User: What surface does this nanobody cover on its target, a helix-turn-helix conjugative transposon-like domain-containing protein from Negativicutes?

Target: MRKKENAKLRKSKWKRSLLPHEVILAAVRGEEPALRQVLTYYERYITRLASKELYDRYGNLYTCVDHELKTELQNKLIAGVLKFRTM

Starting nanobody: EVQLVESGGGVVQPGGSLRLSCAASGFTFSDYRMHWVRQAPGKGPEWVSSIFVLISYKLYADSVKGRFTISRDNSKNTLYLQMNSLRPEDTALYYCARTPVNPGGRGDDPNYFDYSSQGTLVTVSS

In silico complex, binder last:
């Protein structure tokens, strides 16, 4: 739910089943368009995990992305997806 | 006509470095995942490294991890392999190969190579 109170008014796409089954299967096989869709689907989540809140000397709050950590998290996601193709 | 032409091979002492290039022509380079493969004298082919296209992802064989770096420049249609800390066991014929990133009905074997270059010799010896 992300429409907060309005989430129940939206179709199932926004009910957390956003990746089609065929996209997941293609990603497991290593197809790059599908792997890109997986990365795009998790973009906000990965960026949030790689972000810190910092204050400057004037007390202003900034959100800063650790790009090295973000890349590492993206690589771990891809490696995790690809390990299923060894089944 | 599809062409993959390597350069940068040669003789180097152990601990040395070489940079291989693989120049592509006759196809849309940015549609292909690229690979380096090597074949030592008297042995079969050994996969070395791959670089994905539509995602930022690189893979290395355990034997070269930490010493070799794969990269590509799509504006120059060129694949690279930076080889550092070379060892005598790295001596081989090195060639590049390609795999479509969008197989269009070849999804049952997405990791096969549909073209390979002739290769460039790397010799690591005292």
């Amino acid at each position: 739910m992300r429409k907060k109170e309005n989430a129940k008014l939206r179709k199932s796409k926004w009910k957390r089943s956003l990746l089609p089954h065929e996209v997941i299967l293609a990603a497991v096989r290593g197809e790059e368009p599908a792997l890109r869709q997986v990365l795009t689907y998790y973009e906000r989540y990965i960026t949030r995990l790689a972000s810190k809140e910092l204050y400057d000397r004037y007390g202003n709050l900034y959100t800063c992305v650790d790009h090295e950590l973000k890349t590492e998290l993206q690589n771990k996601l891809i490696a995790g997806v690809l390990k299923f193709r060894t089944m | 006509e599809v062409q993959l032409v390597e350069s940068g091979g040669g003789v180097v002492q152990p601990g040395g470095s070489l940079r291989l290039s693989c120049a592509a022509s006759g196809f849309t380079f940015s549609d292909y995942r690229m690979h380096w493969v090597r074949q030592a004298p008297g042995k079969g082919p050994e996969w070395v490294s791959s670089i994905f296209v539509l995602i930022s992802y690189k893979l290395y064989a355990d034997s070269v991890k930490g010493r070799f770096t794969i990269s590509r420049d799509n504006s120059k249609n060129t694949l690279y392999l930076q080889m550092n800390s070379l060892r005598p066991e790295d001596t081989a014929l090195y060639y590049c190969a390609r795999t479509p990133v969008n197989p269009g009905g070849r999804g049952d074997d997405p990791n096969y190579f549909d073209y390979s270059s002739q290769g460039t010799l790397v010799t690591v010896s005292s």

Expert: It covers two helical stretches of the target, Glu32 to Leu39 and Asn75 to Leu82, plus loop residues Gly30 and Glu31. Numbering is sequential along each chain, not by antibody convention. All structures and outcomes here are computed, not measured. Each variant is compared with the reference, the best design so far.

User: What does Arg33Asn do in the binder's CDR1 loop?

Expert: It ranks lower. Arg33 forms a salt bridge with target Glu32, rests against it, and hydrogen-bonds to the backbone of target Gly30. Short, neutral asparagine probably cannot reproduce this, and the binder's placement becomes uncertain.

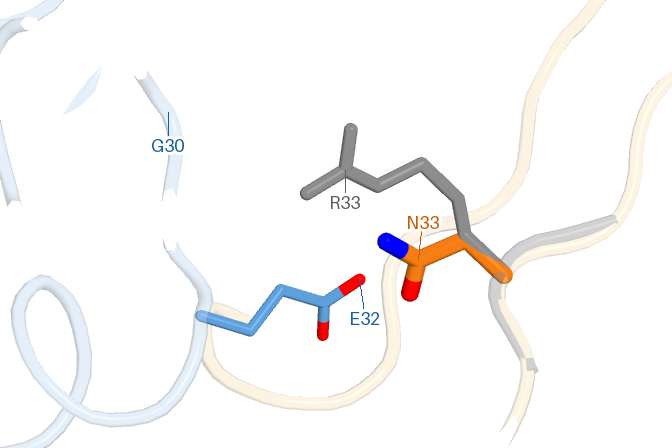
Arg33Asn near target Gly30 and Glu32, with the old side chain gray, the new orange and target residues blue. Only one of the repeated predictions is pictured each time, with dashes for its possible hydrogen bonds; the description keeps to bonds found in a majority of the models.

User: And Ile55Thr, in CDR2?

Expert: Predicted binding is stronger, making this the reference. Isoleucine lies against target Leu35, Arg36, Leu39 and Ile78, whereas threonine meets Gln74 and hydrogen-bonds to Asn75. The binder shifts: its Pro103 leaves target Glu31, and its Leu54 moves from target Glu32 and Pro33 onto Leu35, Leu39 and Ile78. Both CDR2 side chains plausibly find better-matched partners.

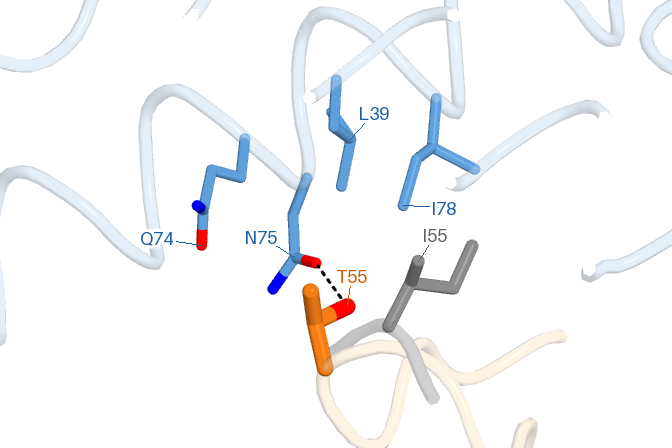
Ile55Thr with target Leu39, Gln74, Asn75 and Ile78.

User: How does Arg33Gly fare?

Expert: It ranks far lower. Glycine has no side chain to reach target Gly30 or Glu32, and no reliable binding arrangement emerges.

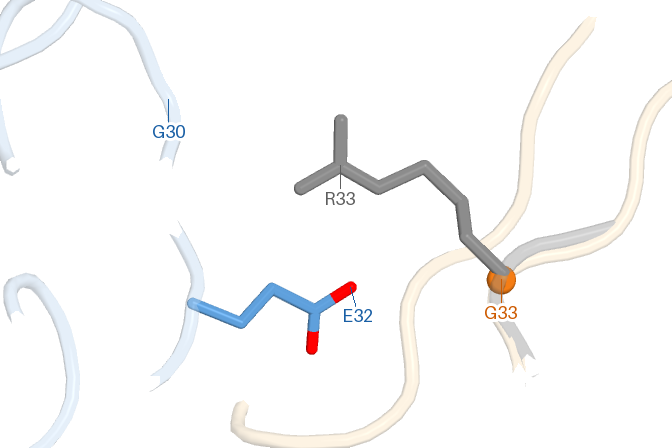
Arg33Gly overlaid near target Gly30 and Glu32.

User: What about Tyr57Met, in CDR2?

Expert: It comes out far behind in the prediction. Tyrosine spans target Asn75, Ile78, Ala79 and Leu82; methionine keeps only Asn75 and Ile78. The binder shifts, its Leu54 retreating to target Glu32 and Pro33. The broad ring may brace CDR2 against the helix.

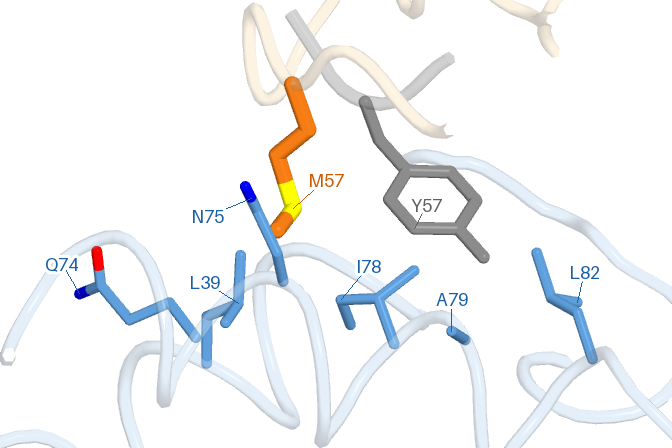
Tyr57Met with target Asn75, Ile78, Ala79 and Leu82.

User: And Val53Lys in CDR2 with Gly104Arg in CDR3?

Expert: Predicted binding is much weaker. In the reference, Val53's backbone hydrogen-bonds to target Glu32, and Gly104 has no lasting contact. The variant cannot be placed reliably, and either long, positive side chain could be responsible.

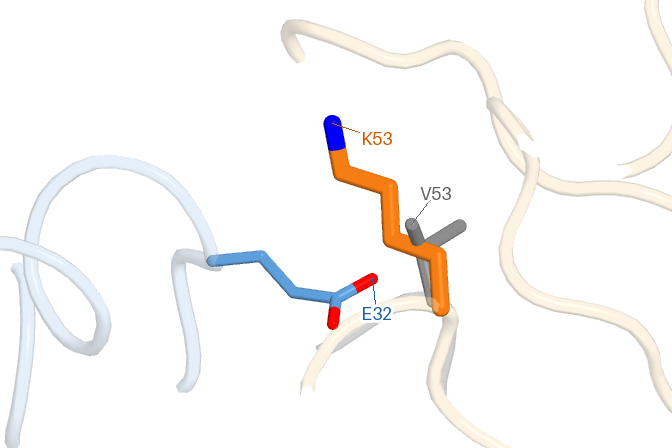
Val53Lys beside target Glu32.

User: What happens with Val53Glu?

Expert: This replacement is predicted to impair binding greatly. The model finds no dependable placement, perhaps because it puts a negative charge where the binder's backbone must approach acidic target Glu32.

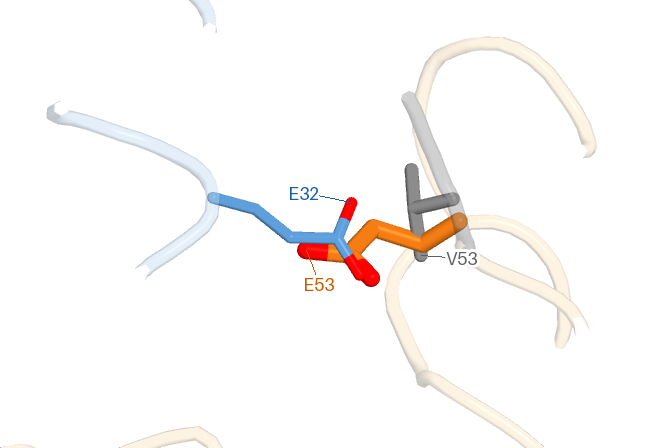
Val53Glu overlaid beside target Glu32.

User: How about Thr55Asn with Gly107Asp in CDR3?

Expert: The pair ranks higher, and both carry forward. Asn55 keeps the hydrogen bond to target Asn75 and also bonds to Gln74, as suits an amide that can donate and accept. Binder residue 107 only grazes target Glu31 in either form. This comparison alone cannot divide the credit.

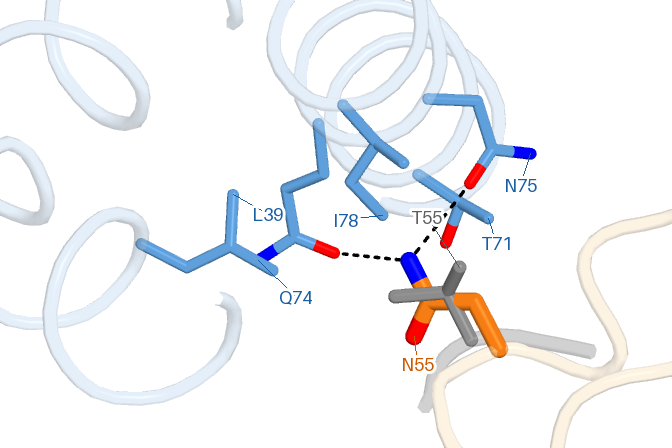
Thr55Asn with target Thr71, Gln74 and Asn75.

User: What if Asn55Thr restores threonine while Asp107 stays?

Expert: Predicted binding is weaker. Threonine bonds to target Asn75 but not Gln74. This isolates a benefit from Asn55, probably through that bond, and the reference keeps it.

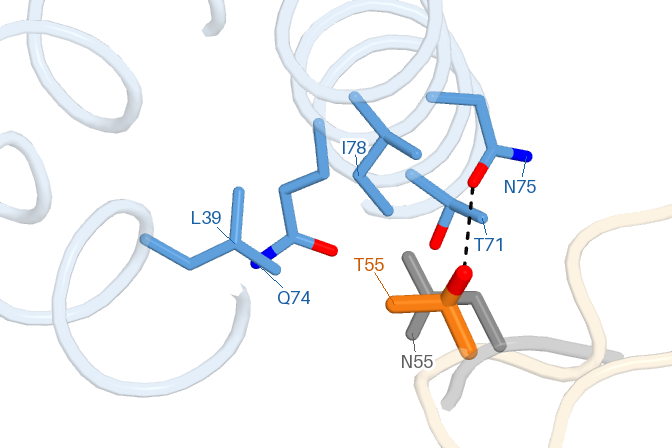
Asn55Thr with target Thr71, Gln74 and Asn75.

User: What does Pro103Lys do in CDR3?

Expert: It is predicted to improve binding and joins the reference. Proline makes no consistent contact, and lysine merely brushes target Gly30 and Glu31, but the binder repositions. Its Val101 and Gly105 gain backbone-to-backbone hydrogen bonds with target Glu32 and Arg29, respectively, and its Asn102 replaces Val101 against target Pro33. Removing proline's constraint may let the loop settle closer.

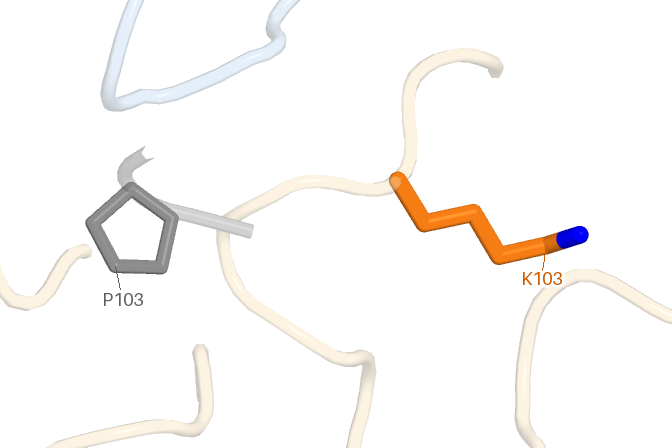
Pro103Lys, with the earlier binder superimposed on the new pose.

User: And Val53Ser with Arg106Tyr in CDR3?

Expert: The ranking is essentially unchanged, so the reference stays. Serine preserves the backbone bond to target Glu32. Tyrosine, like arginine, lies against target Arg85, but trades a like-charge encounter for a hydrogen bond. Meanwhile binder Gly105 loses its bond to Arg85, and binder Leu54 gains contact with Glu32. Gains and losses may cancel.

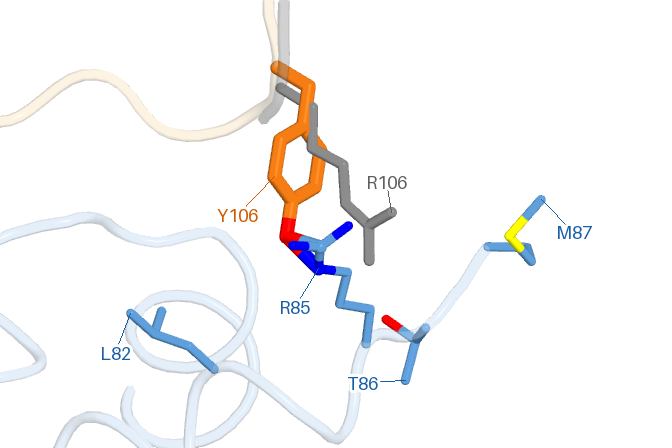
Arg106Tyr with target Leu82, Arg85, Thr86 and Met87.

User: What about Arg33Leu with Arg106Met?

Expert: Together they rank far lower, with no trustworthy placement. Methionine removes the positive charge near target Arg85, but leucine cannot bond to target Gly30 or Glu32 as arginine does. The earlier position 33 variants make leucine the likelier cause, though it is not isolated here.

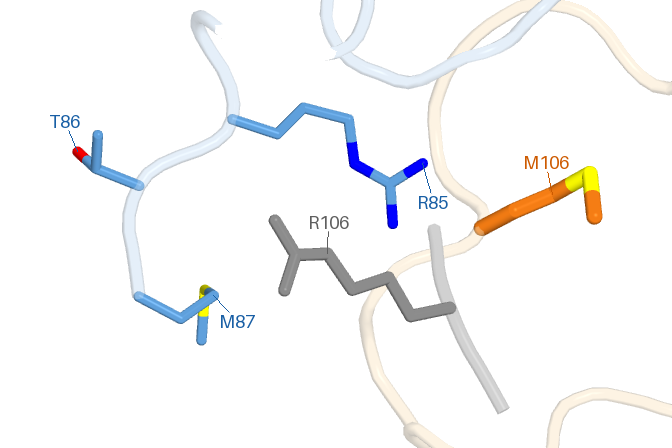
Arg106Met overlaid near target Arg85, Thr86 and Met87.

User: How does Leu54Phe compare?

Expert: Predicted binding is far weaker. Leucine nestles among target Leu35, Arg36, Leu39 and Ile78. Phenylalanine keeps the backbone bond to target Glu32 and now leans on that residue, but loses Ile78. Its rigid, flat ring apparently fits this patch less well than a branched chain.

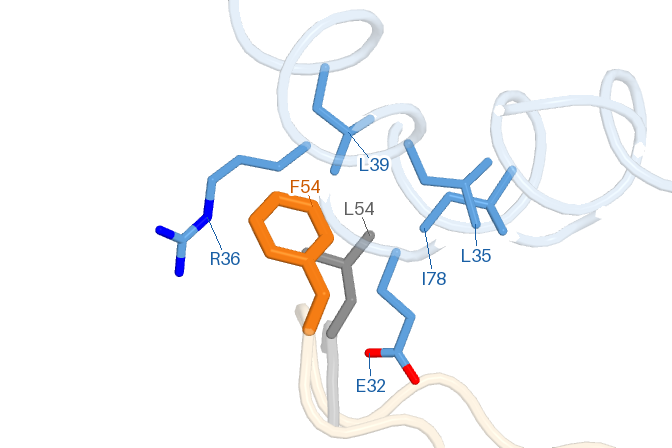
Leu54Phe with target Glu32, Leu35, Arg36, Leu39 and Ile78.

User: And Arg33Glu?

Expert: It falls far behind in the prediction. The salt-bridge partner of target Glu32 becomes an acid that likely repels it, and the binder's position is unresolved.

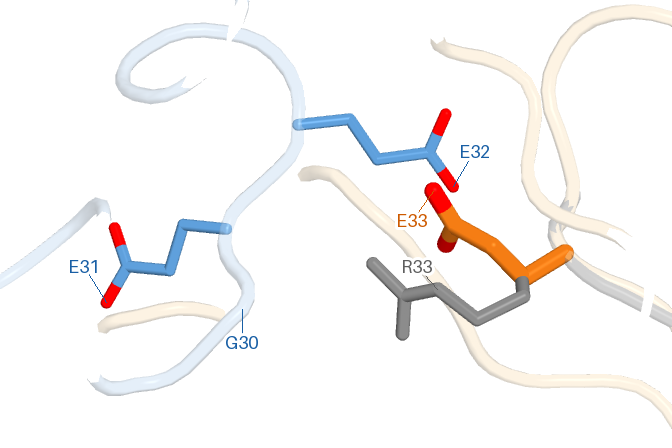
Arg33Glu overlaid near target Gly30, Glu31 and Glu32.

User: What does Gly104Asn change?

Expert: The variant ranks lower. Glycine skims target Arg29, Gly30 and Glu31. Asparagine settles against Arg29, but binder Arg106 stops resting on target Arg85. Glycine's small size or flexibility may suit this loop.

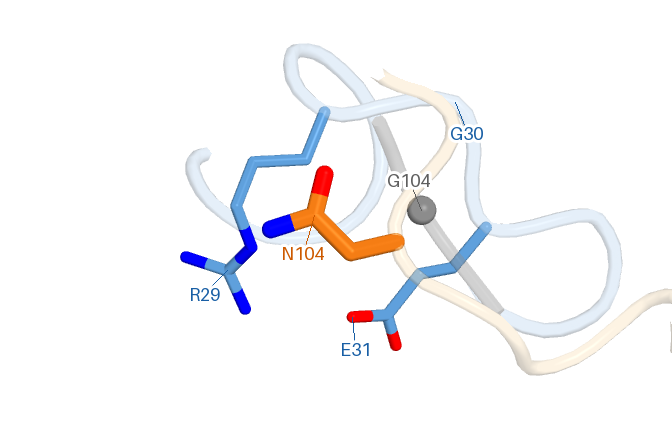
Gly104Asn with target Arg29, Gly30 and Glu31.

User: How about Tyr57Ile?

Expert: It is predicted to impair binding severely. Isoleucine retains target Asn75 but gives up Ile78, Ala79 and Leu82. Although binder Leu59 picks up Ala79, binder Leu54 loses Ile78 and Asn55 loses its hydrogen bonds. As with methionine, the effects spread, suggesting that the ring supports its neighbors.

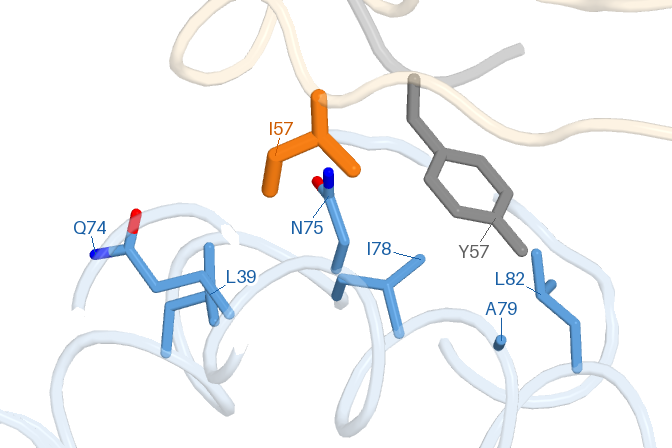
Tyr57Ile with target Asn75, Ile78, Ala79 and Leu82.

User: And Arg33Asp?

Expert: It ranks much lower, without a convincing placement. Aspartate probably lacks the reach for target Gly30, and it carries the same charge as target Glu32.

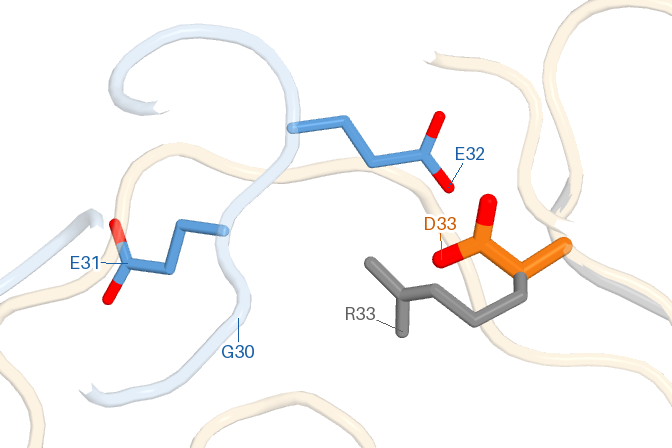
Arg33Asp overlaid near target Gly30, Glu31 and Glu32.

User: What happens with Asn55Tyr?

Expert: Predicted binding is much weaker. Tyrosine lies against target Leu39 and Gln74 but forfeits the hydrogen bonds to Gln74 and Asn75. Bulk seems a poor substitute for polar pairing here.

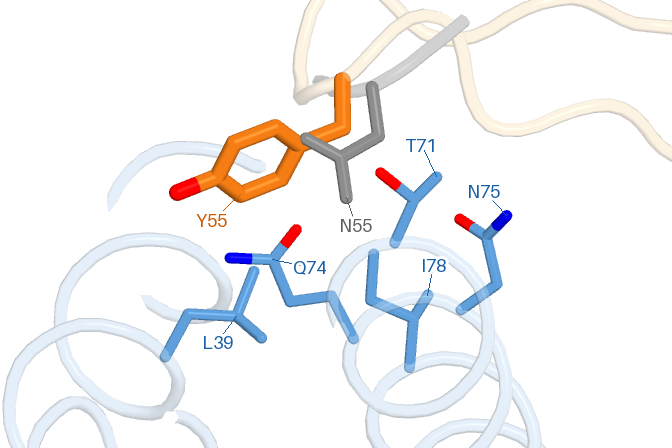
Asn55Tyr with target Leu39, Gln74 and Asn75.

User: What about Phe52Asn with Asn55Ser, both in CDR2?

Expert: They come out far behind in the prediction, with the placement uncertain. Phe52 covers target Glu32, Leu35 and Leu82, which small, polar asparagine is unlikely to manage. Serine may be too short to link target Gln74 and Asn75. The effects cannot be separated.

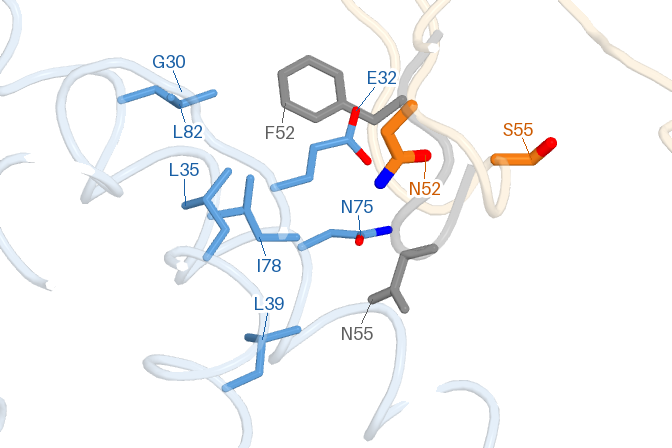
Phe52Asn and Asn55Ser overlaid near target Glu32, Leu35, Asn75 and Leu82.

User: Which design ranks highest overall?

Expert: The one carrying Ile55Asn, Pro103Lys and Gly107Asp. It ranks far above the start, and its interface is predicted with confidence.

Its sequence: EVQLVESGGGVVQPGGSLRLSCAASGFTFSDYRMHWVRQAPGKGPEWVSSIFVLNSYKLYADSVKGRFTISRDNSKNTLYLQMNSLRPEDTALYYCARTPVNKGGRDDDPNYFDYSSQGTLVTVSS

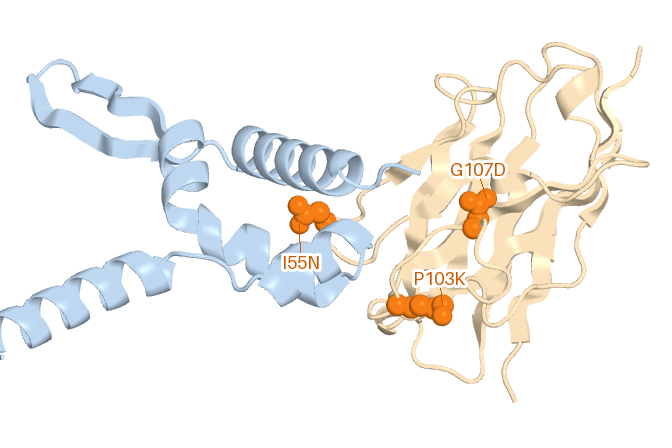
The final complex, with the target pale blue, the binder pale orange and side chains that differ from the start as orange spheres.

User: What does this target want from a binder?

Expert: The predictions favor surrounding target Glu32, with a salt bridge from binder Arg33 and backbone hydrogen bonds from binder positions 53, 54 and 101. Against the helices, they favor aromatic Phe52 and Tyr57, branched Leu54, and a compact amide at 55 to pair with target Gln74 and Asn75. The case for Phe52 rests mainly on its contacts.

In CDR3, they favor lysine over proline at 103 and glycine at 104, apparently so the backbone can meet the target. Asp107 has no separately established benefit, and Ser53 with Tyr106 is tolerated.

They argue against replacing Arg33, putting an acid at 53, adding an aromatic ring at 54 or 55, or trading the ring at 57 for an aliphatic chain.